# A nanobody against an EscE/YscE/SsaE family co-chaperone

The target was an EscE/YscE/SsaE family type III secretion system needle protein co-chaperone from Alphaproteobacteria.

Target sequence: MSDRTLELEELEKLLSDDPNGVELKRLLEKLSAAKSSVVREMDRGVSPEVYAQLTLLAQAYNSGIDALPKLWANINHSE

Starting nanobody, numbered sequentially along the chain: EVQLAESGGGLVEPGGSLRLSCAASGRYFWLYNFGWGRQAPGKQRELVATIFSNGTTGYVDSVKGRFTISRDNAKNTVYLQMNSLKPEDTAVYYCNAQSALSFRGGSSSWGQGTQVTVSS

Predicted structure:
């Protein structure tokens, strides 16, 4: 199964088997690296239309980075 | 998965206002990014406003300053406040949902749409 397109149910299963947060950390590192790549592309002087698209993509990555630990905590009751 | 039901469309004069609502059902409403798309006759559907799970928003230039997207996580509802409406805004408006954790164009859901008509 691709790491890039996990369905919510599959992600729930992965995180439920992850009480120590090892998979959580791995996924966050992947998301952070992907966001950093988008930000670097934005810094290359792209067109306004491309800049707007990359901005939305960076915002999507940020929302995932914020949401993933919350989902993990919800599943594992660690709060 | 999330199921979506739009409401609030109608006929309004140029310069008027409408508020669209999107009722969402399913698990983890707070985890979803939502958007509003519109499709005019003979045109492709275009996404005009997005609200992310963390509350940040984005708009296309043609609606910026006139449309406001918002969400109420307690009511599982997304809104689009449309002000200063123009005939060019005439379209079927669709609510869209995608999990914040499937950002690479994975599964997304669209509602059935609500008609907005701006005419004298």
């Amino acid at each position: 199964m691709s790491d890039r397109t996990l369905e919510l149910e599959e992600l729930e299963k992965l995180l439920s088997d992850d009480p120590n947060g090892v998979e959580l950390k791995r996924l966050l590192e992947k998301l952070s690296a992907a966001k950093s790549s988008v930000v670097r592309e934005m810094d290359r002087g792209v067109s306004p239309e491309v800049y707007a698209q990359l901005t939305l993509l960076a915002q999507a990555y940020n929302s995932g980075i914020d949401a993933l630990p919350k989902l993990w905590a919800n599943i594992n009751h660690s709060e | 998965e999330v199921q979506l039901a739009e409401s609030g469309g109608g006929l309004v004069e140029p310069g008027g206002s409408l508020r669209l609502s999107c009722a969402a059902s399913g698990r983890y409403f707070w985890l979803y990014n939502f958007g509003w798309g519109r499709q005019a006759p003979g045109k492709q559907r275009e996404l005009v406003a997005t609200i992310f799970s963390n509350g940040t928003t984005g708009y296309v230039d043609s609606v910026k300053g006139r449309f406001t997207i918002s969400r109420d996580n307690a009511k599982n509802t997304v809104y689009l406040q449309m002000n200063s409406l123009k005939p060019e805004d005439t379209a079927v408006y669709y609510c869209n949902a995608q999990s914040a954790l499937s950002f690479r164009g994975g599964s997304s859901s669209w509602g059935q749409g609500t008609q907005v008509t701006v005419s004298s």

Every structure and binding outcome described here was predicted by computation, not measured.

## Contacts of CDR2 and CDR3

The first trial combined F52V+R104W. Binder Phe52 lay against target Leu56, Gln59, Ala60 and Ser63, while Arg104 grazed target Arg4, Thr5 and Tyr61. Compared with the starting design, the pair produced much looser predicted binding. No reliable pose emerged. Valine may have been too small to cover the helix surface under the ring, though the tryptophan could also have been responsible.

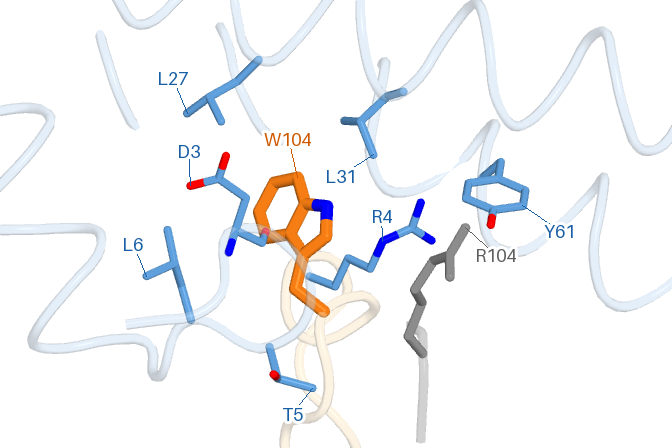
R104W overlaid on the earlier pose near target Arg4, Thr5 and Tyr61, with the old side chain gray, the new one orange and target residues blue. Throughout, dashed lines are the polar contacts of just the one model drawn; the text counts only contacts that most of the models share.

In A100N+L101S, binder Ala100 had rested on target Ser63, and Leu101 on target Leu11, Gly64 and Leu68. The computed effect on binding was strongly unfavorable. The complex could not be modelled with confidence, plausibly because polar groups were poor substitutes on a largely nonpolar surface.

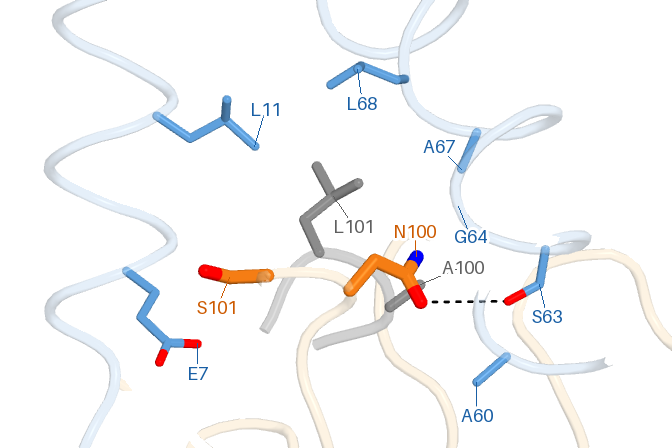
A100N and L101S with target Leu11, Ser63, Gly64 and Leu68.

N54S+A100N replaced the same alanine along with binder Asn54, which touched target Ser63 and hydrogen-bonded to Asp66. Against the starting design, the variant ranked far lower for predicted binding. Its placement was uncertain. Serine might have fallen short of Asp66, or the larger residue at 100 might have crowded the helix.

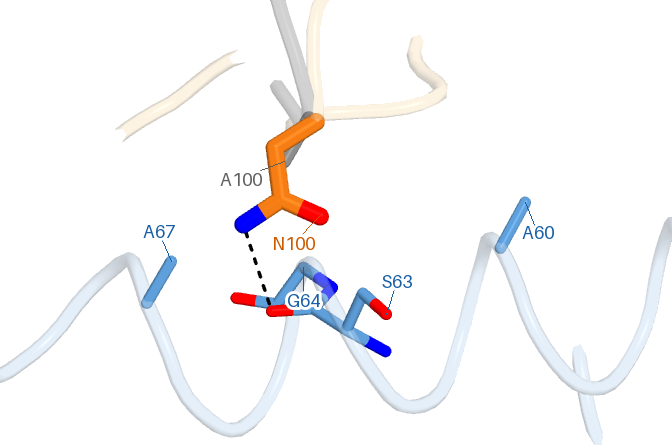
A100N beside target Ala60, Ser63, Gly64 and Ala67.

N54F+F103Y changed Asn54 again, together with binder Phe103, which contacted target Leu31 and Tyr61. The modelled interaction lost a great deal of strength, and no dependable pose was found. Phenylalanine could not donate a hydrogen bond to Asp66, and tyrosine may have pushed a hydroxyl into nonpolar surroundings.

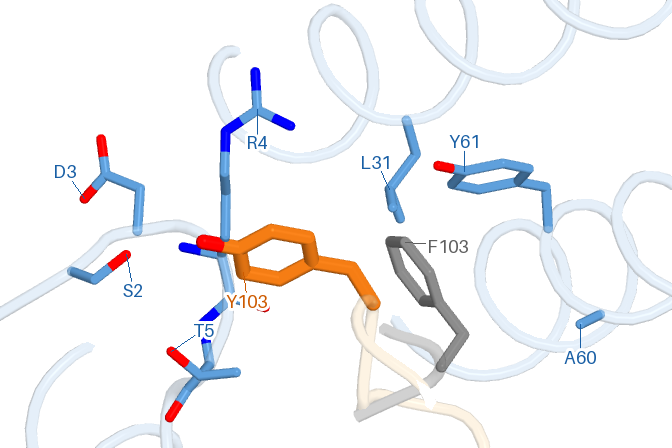
F103Y overlaid on the earlier pose near target Leu31, Ala60 and Tyr61.

## CDR1 and the surface around target Glu12

Y28F+N54L paired another replacement of Asn54 with one of binder Tyr28, which lay against target Leu8, Glu12 and Leu71 and hydrogen-bonded to Glu12. The mutations gave much looser predicted binding than the starting design, with no trustworthy pose. Each removed a donor to a target carboxylate, which suggested that nonpolar contact alone was insufficient at one or both sites.

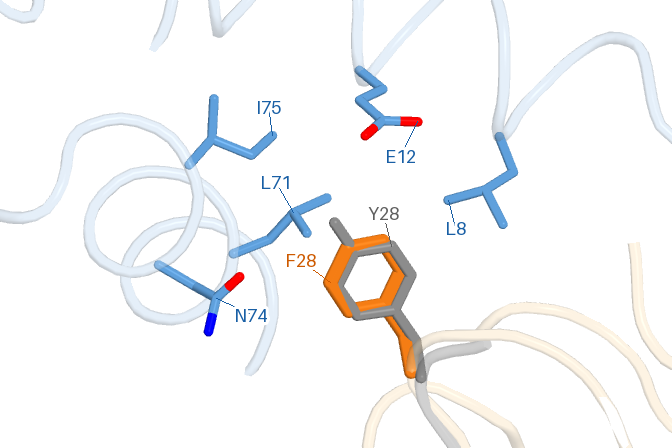
Y28F with target Leu8, Glu12 and Leu71.

Y28W+F52Y exchanged the binder's rings beside target Glu12 and Leu56 for other aromatics. The predicted effect was unfavorable for binding. Trp28 kept the tyrosine's neighbors but lacked its hydrogen bond to Glu12, and Tyr52 lost contact with Leu56. Either loss could have explained the decline.

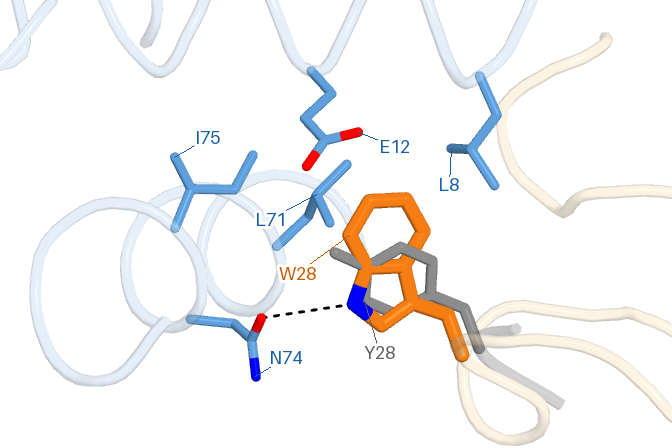
Y28W with target Leu8, Glu12 and Leu71.

Y28R+S107G replaced the tyrosine bonded to target Glu12 and also binder Ser107, which only brushed target Glu7. Benchmarked against the starting design, the variant ranked higher for predicted binding and became the best design so far. Arg28 formed a salt bridge with Glu12, kept contact with target Leu71 and hydrogen-bonded to target Asn74. Gly107 made no lasting contact. Arginine's charged tip and long aliphatic stem probably suited this mixed acidic and nonpolar patch, although its contribution was not separated from the glycine's.

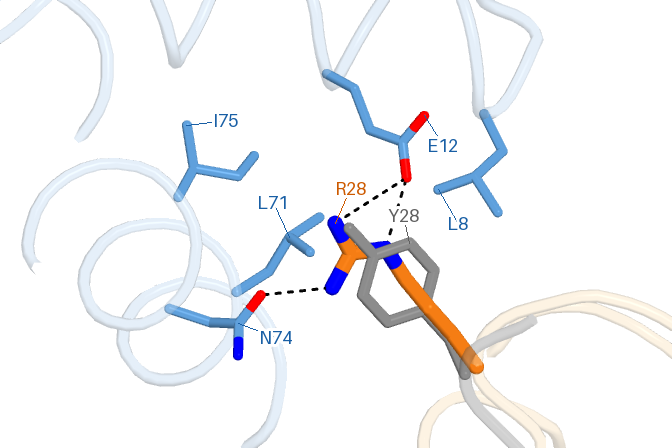
Y28R with target Glu12, Leu71 and Asn74.

With both mutations carried forward, the next trial was L31D+L101W. Binder Leu31 touched target Leu8, and Leu101 sat among target Leu11, Gly64, Ala67, Leu68 and Leu71. The computed interaction was far weaker than that of the best design so far, and the pose was unresolved. A carboxylate beside a leucine would be costly to desolvate, and tryptophan may have been too bulky for its site.

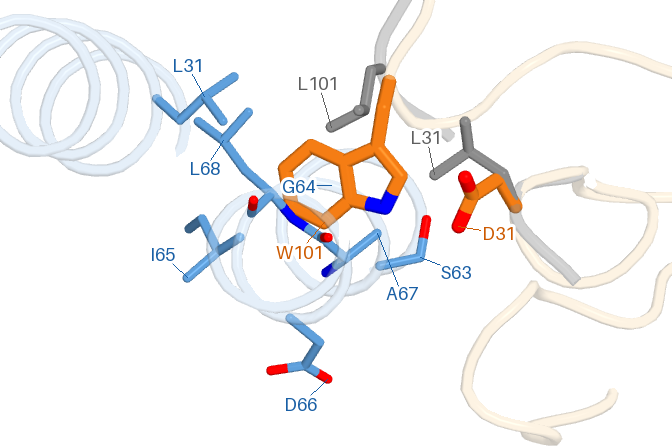
L31D and L101W overlaid on the earlier pose near target Gly64, Ala67 and Leu68.

R28Q+N33Y altered binder Arg28, with its links to target Glu12, Leu71 and Asn74, and binder Asn33, which hydrogen-bonded to target Ser63. The pair produced much looser predicted binding and no convincing pose. Neutral glutamine could not form the salt bridge, and tyrosine was probably too long to reproduce the asparagine's bond.

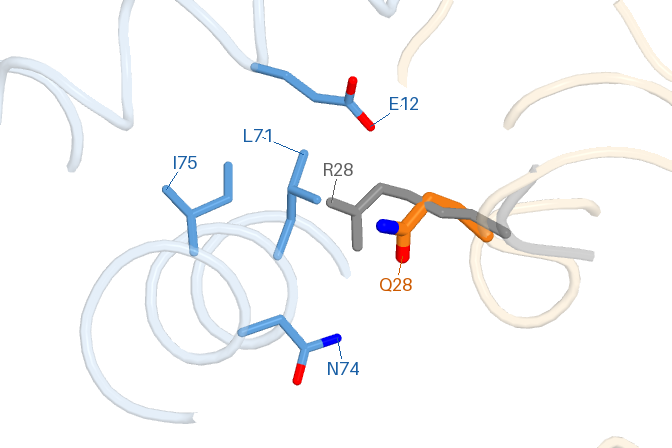
R28Q with target Glu12, Leu71 and Asn74.

## CDR2 and the helix around target Ser63

F52L+G105N changed the binder ring spanning target Leu56 to Ser63 and a glycine with no persistent target contact. The modelled effect on binding was unfavorable. Leu52 reached only Gln59 and Ser63, and Asn105 stayed out of contact. Binder Thr56 and Phe103 gained contacts with target Gln59 and Ala60, respectively, but Asn33 and Ala100 lost theirs with Ser63. Leucine seemed to cover this stretch of helix less fully than phenylalanine.

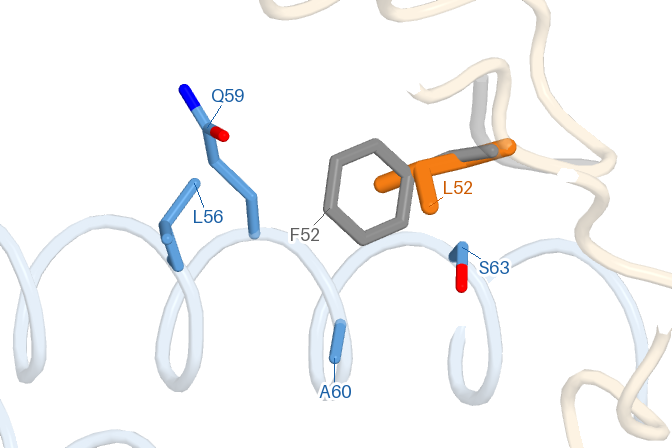
F52L with target Leu56, Gln59, Ala60 and Ser63.

In W30F+N54D, binder Trp30 had lain on target Lys70 and Leu71, and Asn54 had bonded to target Asp66. Against the best design so far, the variant ranked lower for predicted binding. Phe30 kept both contacts and added target Asn74, while binder Ser53 gained a hydrogen bond to the backbone of target Ser63. Asp54 stayed beside Asp66 without bonding to it, so the likely cost was an attraction replaced by like charges.

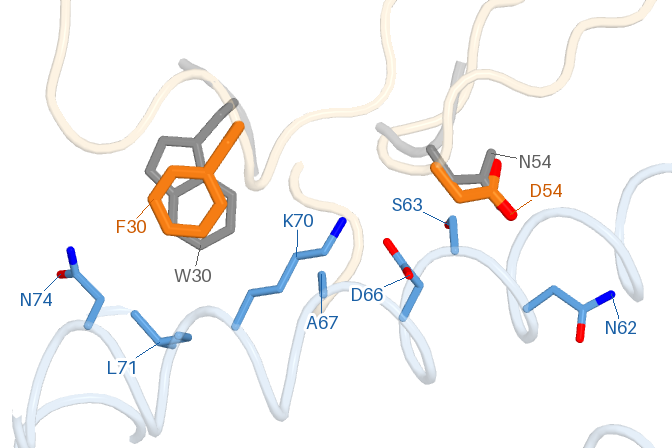
W30F and N54D with target Ser63, Asp66, Lys70, Leu71 and Asn74.

F52I+S53D replaced binder Phe52, on the helix around target Ala60, and Ser53, which lightly touched target Ser63 and Ala67. The predicted interaction lost much of its strength, and the binder could not be placed reliably. Isoleucine, branched like the earlier valine, may have fitted poorly where a flat ring had been. The aspartate may also have been repelled by target Asp66.

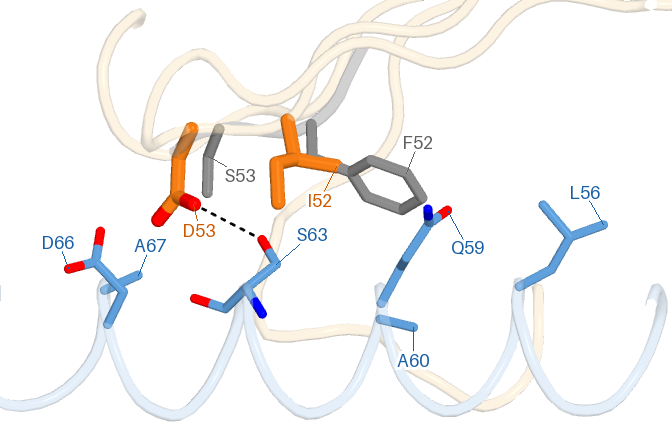
F52I and S53D with target Leu56, Ala60, Ser63 and Asp66.

Y32L+S53Y changed two binder residues with marginal contacts, Tyr32 at target Leu8 and Ser53 at target Ser63 and Ala67. They gave much looser predicted binding than the best design so far. Leu32 made no stable contact. Tyr53 settled against the helix and hydrogen-bonded to target Asp66 and the Ala67 backbone, but binder Asn54 lost its hold on Ser63 and Asp66, and binder Leu31 moved from target Leu8 to Leu71. The new bonds apparently displaced existing ones, though this hardly accounted for so large a drop.

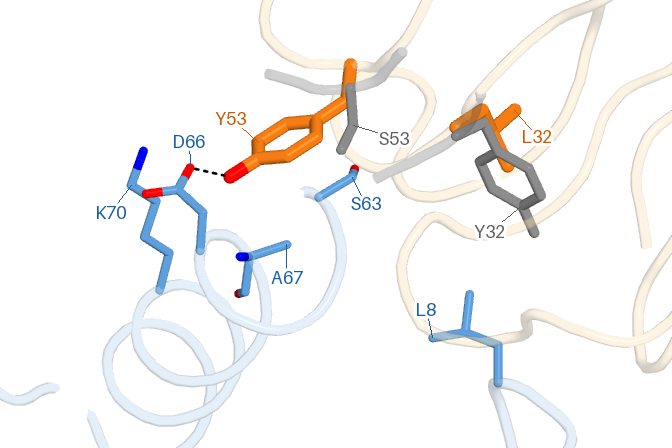
Y32L and S53Y with target Leu8, Ser63, Asp66 and Ala67.

## CDR3 and the target's N-terminal segment

L31I+S99G altered binder Leu31, which touched target Leu8, and Ser99, which had no regular target contact. The computed effect on binding was favorable, and the variant became the best design so far. The pose shifted: Ile31 met target Leu71, Gly99 skimmed target Thr5, Leu6 and Glu7, and binder Arg27, Arg28 and Ala100 closed around target Leu8.

Binder Ala100 left target Ser63, while Leu101 left Gly64 and Leu68, lay against target Leu6, Leu11, Leu27 and Leu31, and formed a backbone hydrogen bond with Leu6. Glycine's small size and flexibility may have let CDR3 pair with the target's N-terminal loop, but neither mutation was tried alone.

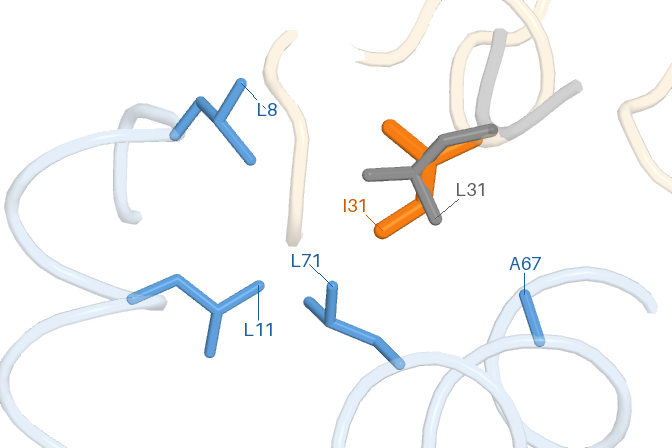
L31I with target Leu8, Leu11, Ala67 and Leu71.

On this new background, R28F+L101F replaced the binder arginine bridging to target Glu12 and the leucine lodged among the target's leucines. Benchmarked against the best design so far, it ranked far lower for predicted binding. Phe28 touched target Leu8 and Leu71 but had no link to Glu12 or Asn74. Phe101 lay by target Leu11, Gly64 and Leu68 without the Leu6 bond, and binder Asn54 lost its bond to target Asp66. Added nonpolar bulk seemingly could not compensate for these polar interactions.

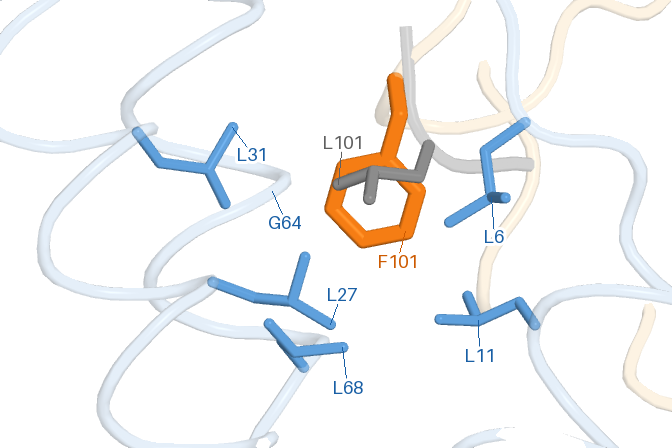
L101F with target Leu6, Leu11, Gly64 and Leu68.

R27M+F103S came next. Binder Arg27 touched target Leu8 and formed a salt bridge with Glu12. Phe103 contacted target Asp3, Arg4, Lys30, Leu31, Ala34 and Tyr61, with a backbone hydrogen bond to Thr5. The modelled interaction weakened greatly. Met27 made no sustained contact and Ser103 merely grazed Tyr61, while binder Arg28 and Ala100 lost target Leu8. Removing a charge pair and emptying the ring's pocket probably both contributed.

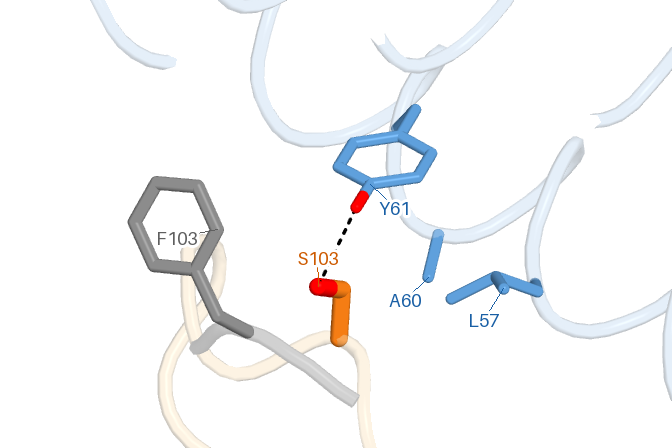
F103S near target Leu57, Ala60 and Tyr61, with the previous binder overlaid on the new pose.

N54H+F103W changed the binder's partner for target Asp66 and the same well-enclosed phenylalanine. The pair produced much looser predicted binding. In a shifted pose, His54 hydrogen-bonded to target Gln59 instead of Asp66, and Trp103 retained only target Leu31 and Tyr61. The larger ring may not have fitted the space beside the N-terminal loop.

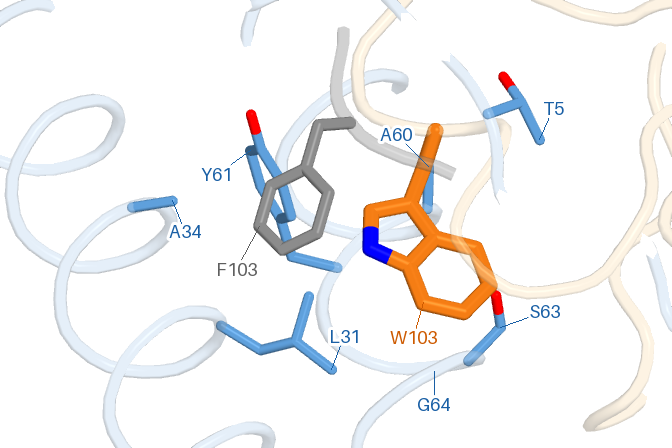
F103W with target Thr5, Leu31, Ala34 and Tyr61.

G99N+G107R added side chains to two binder glycines, both in faint contact with target Thr5 and Glu7, and Gly99 also with Leu6. The predicted effect was unfavorable for binding. Arg107 gained a salt bridge with Glu7, and Asn99 brushed target Leu8. However, binder Leu101 lost its backbone bond to Leu6 and returned to target Gly64 and Leu68. The side chains likely obstructed the close approach of the two backbones, outweighing the new charge pair.

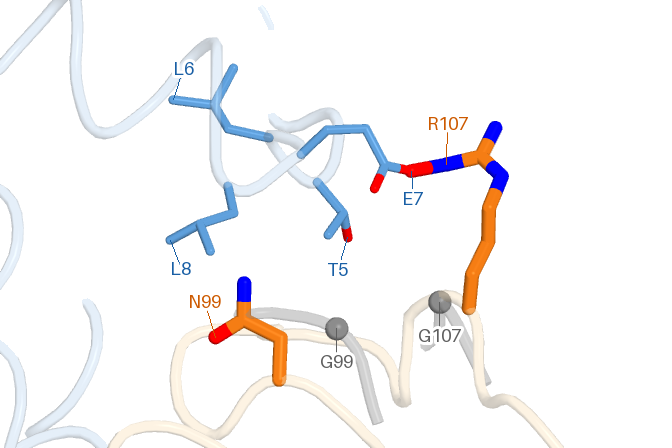
G99N and G107R with target Thr5, Leu6, Glu7 and Leu8.

L101P+G106A replaced binder Leu101, backbone-bonded to target Leu6, and Gly106, which just reached target Thr5. Against the best design so far, the variant ranked lower for predicted binding. The pose moved, leaving Pro101 on target Ala60 and Tyr61, while Ala106 made a backbone hydrogen bond to target Glu7. Proline lacks both an amide hydrogen and leucine's reach, which could explain the loss of the Leu6 bond and the leucine contacts.

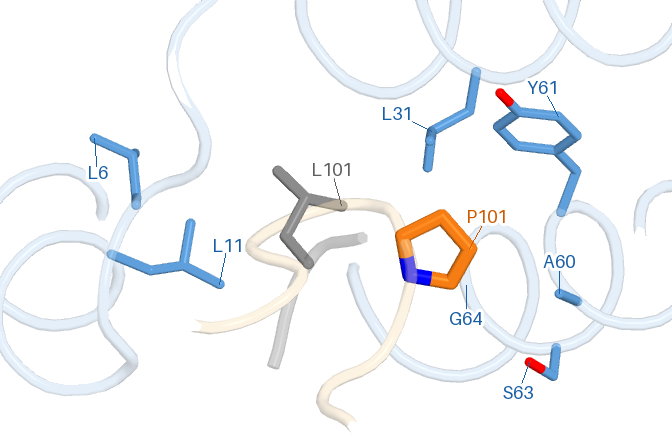
L101P with target Leu6, Leu11, Ala60 and Tyr61.

## The interface as a whole

The best design overall carried Y28R+L31I+S99G+S107G. It ranked far above the start for predicted binding, and its interface was modelled with confidence.

Final sequence: EVQLAESGGGLVEPGGSLRLSCAASGRRFWIYNFGWGRQAPGKQRELVATIFSNGTTGYVDSVKGRFTISRDNAKNTVYLQMNSLKPEDTAVYYCNAQGALSFRGGGSSWGQGTQVTVSS

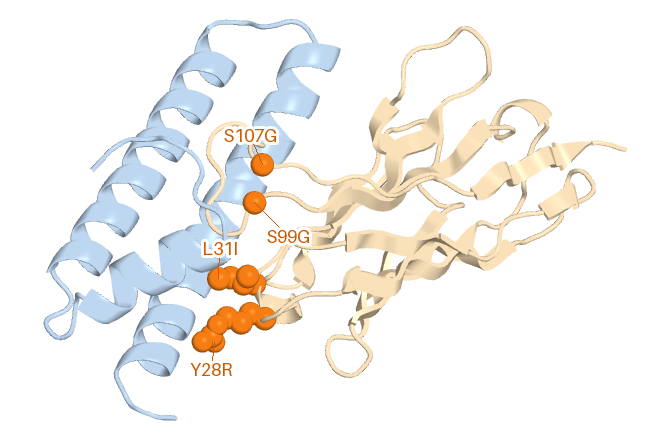
The final complex, with the target pale blue, the binder pale orange and side chains that differ from the start as orange spheres.

Because mutations came in pairs, preferences at individual positions remained inferences. In CDR1, the predictions favored arginines at binder positions 27 and 28 facing target Glu12, with nonpolar Trp30 and Ile31 against target Leu71. Along the helix from target Leu56 to Asp66, they favored phenylalanine at 52, a small residue at 53, and asparagines at 33 and 54 bonding to Ser63 and Asp66.

In CDR3, they favored glycines at 99 and 107, with the backbone of Ala100 and Leu101 paired to target Leu6. Leucine at 101 suited the target's leucine cluster, and phenylalanine at 103 suited the pocket by target Leu31, Ala34 and Tyr61. Binder Arg104 completed this side with a salt bridge to target Glu41.

The predictions argued against acidic residues near target Asp66, against giving up polar partners for Glu12 or Asp66, and against smaller or bulkier replacements at 52, 101 and 103. A new hydrogen bond or salt bridge was not enough when it came at the expense of these core contacts.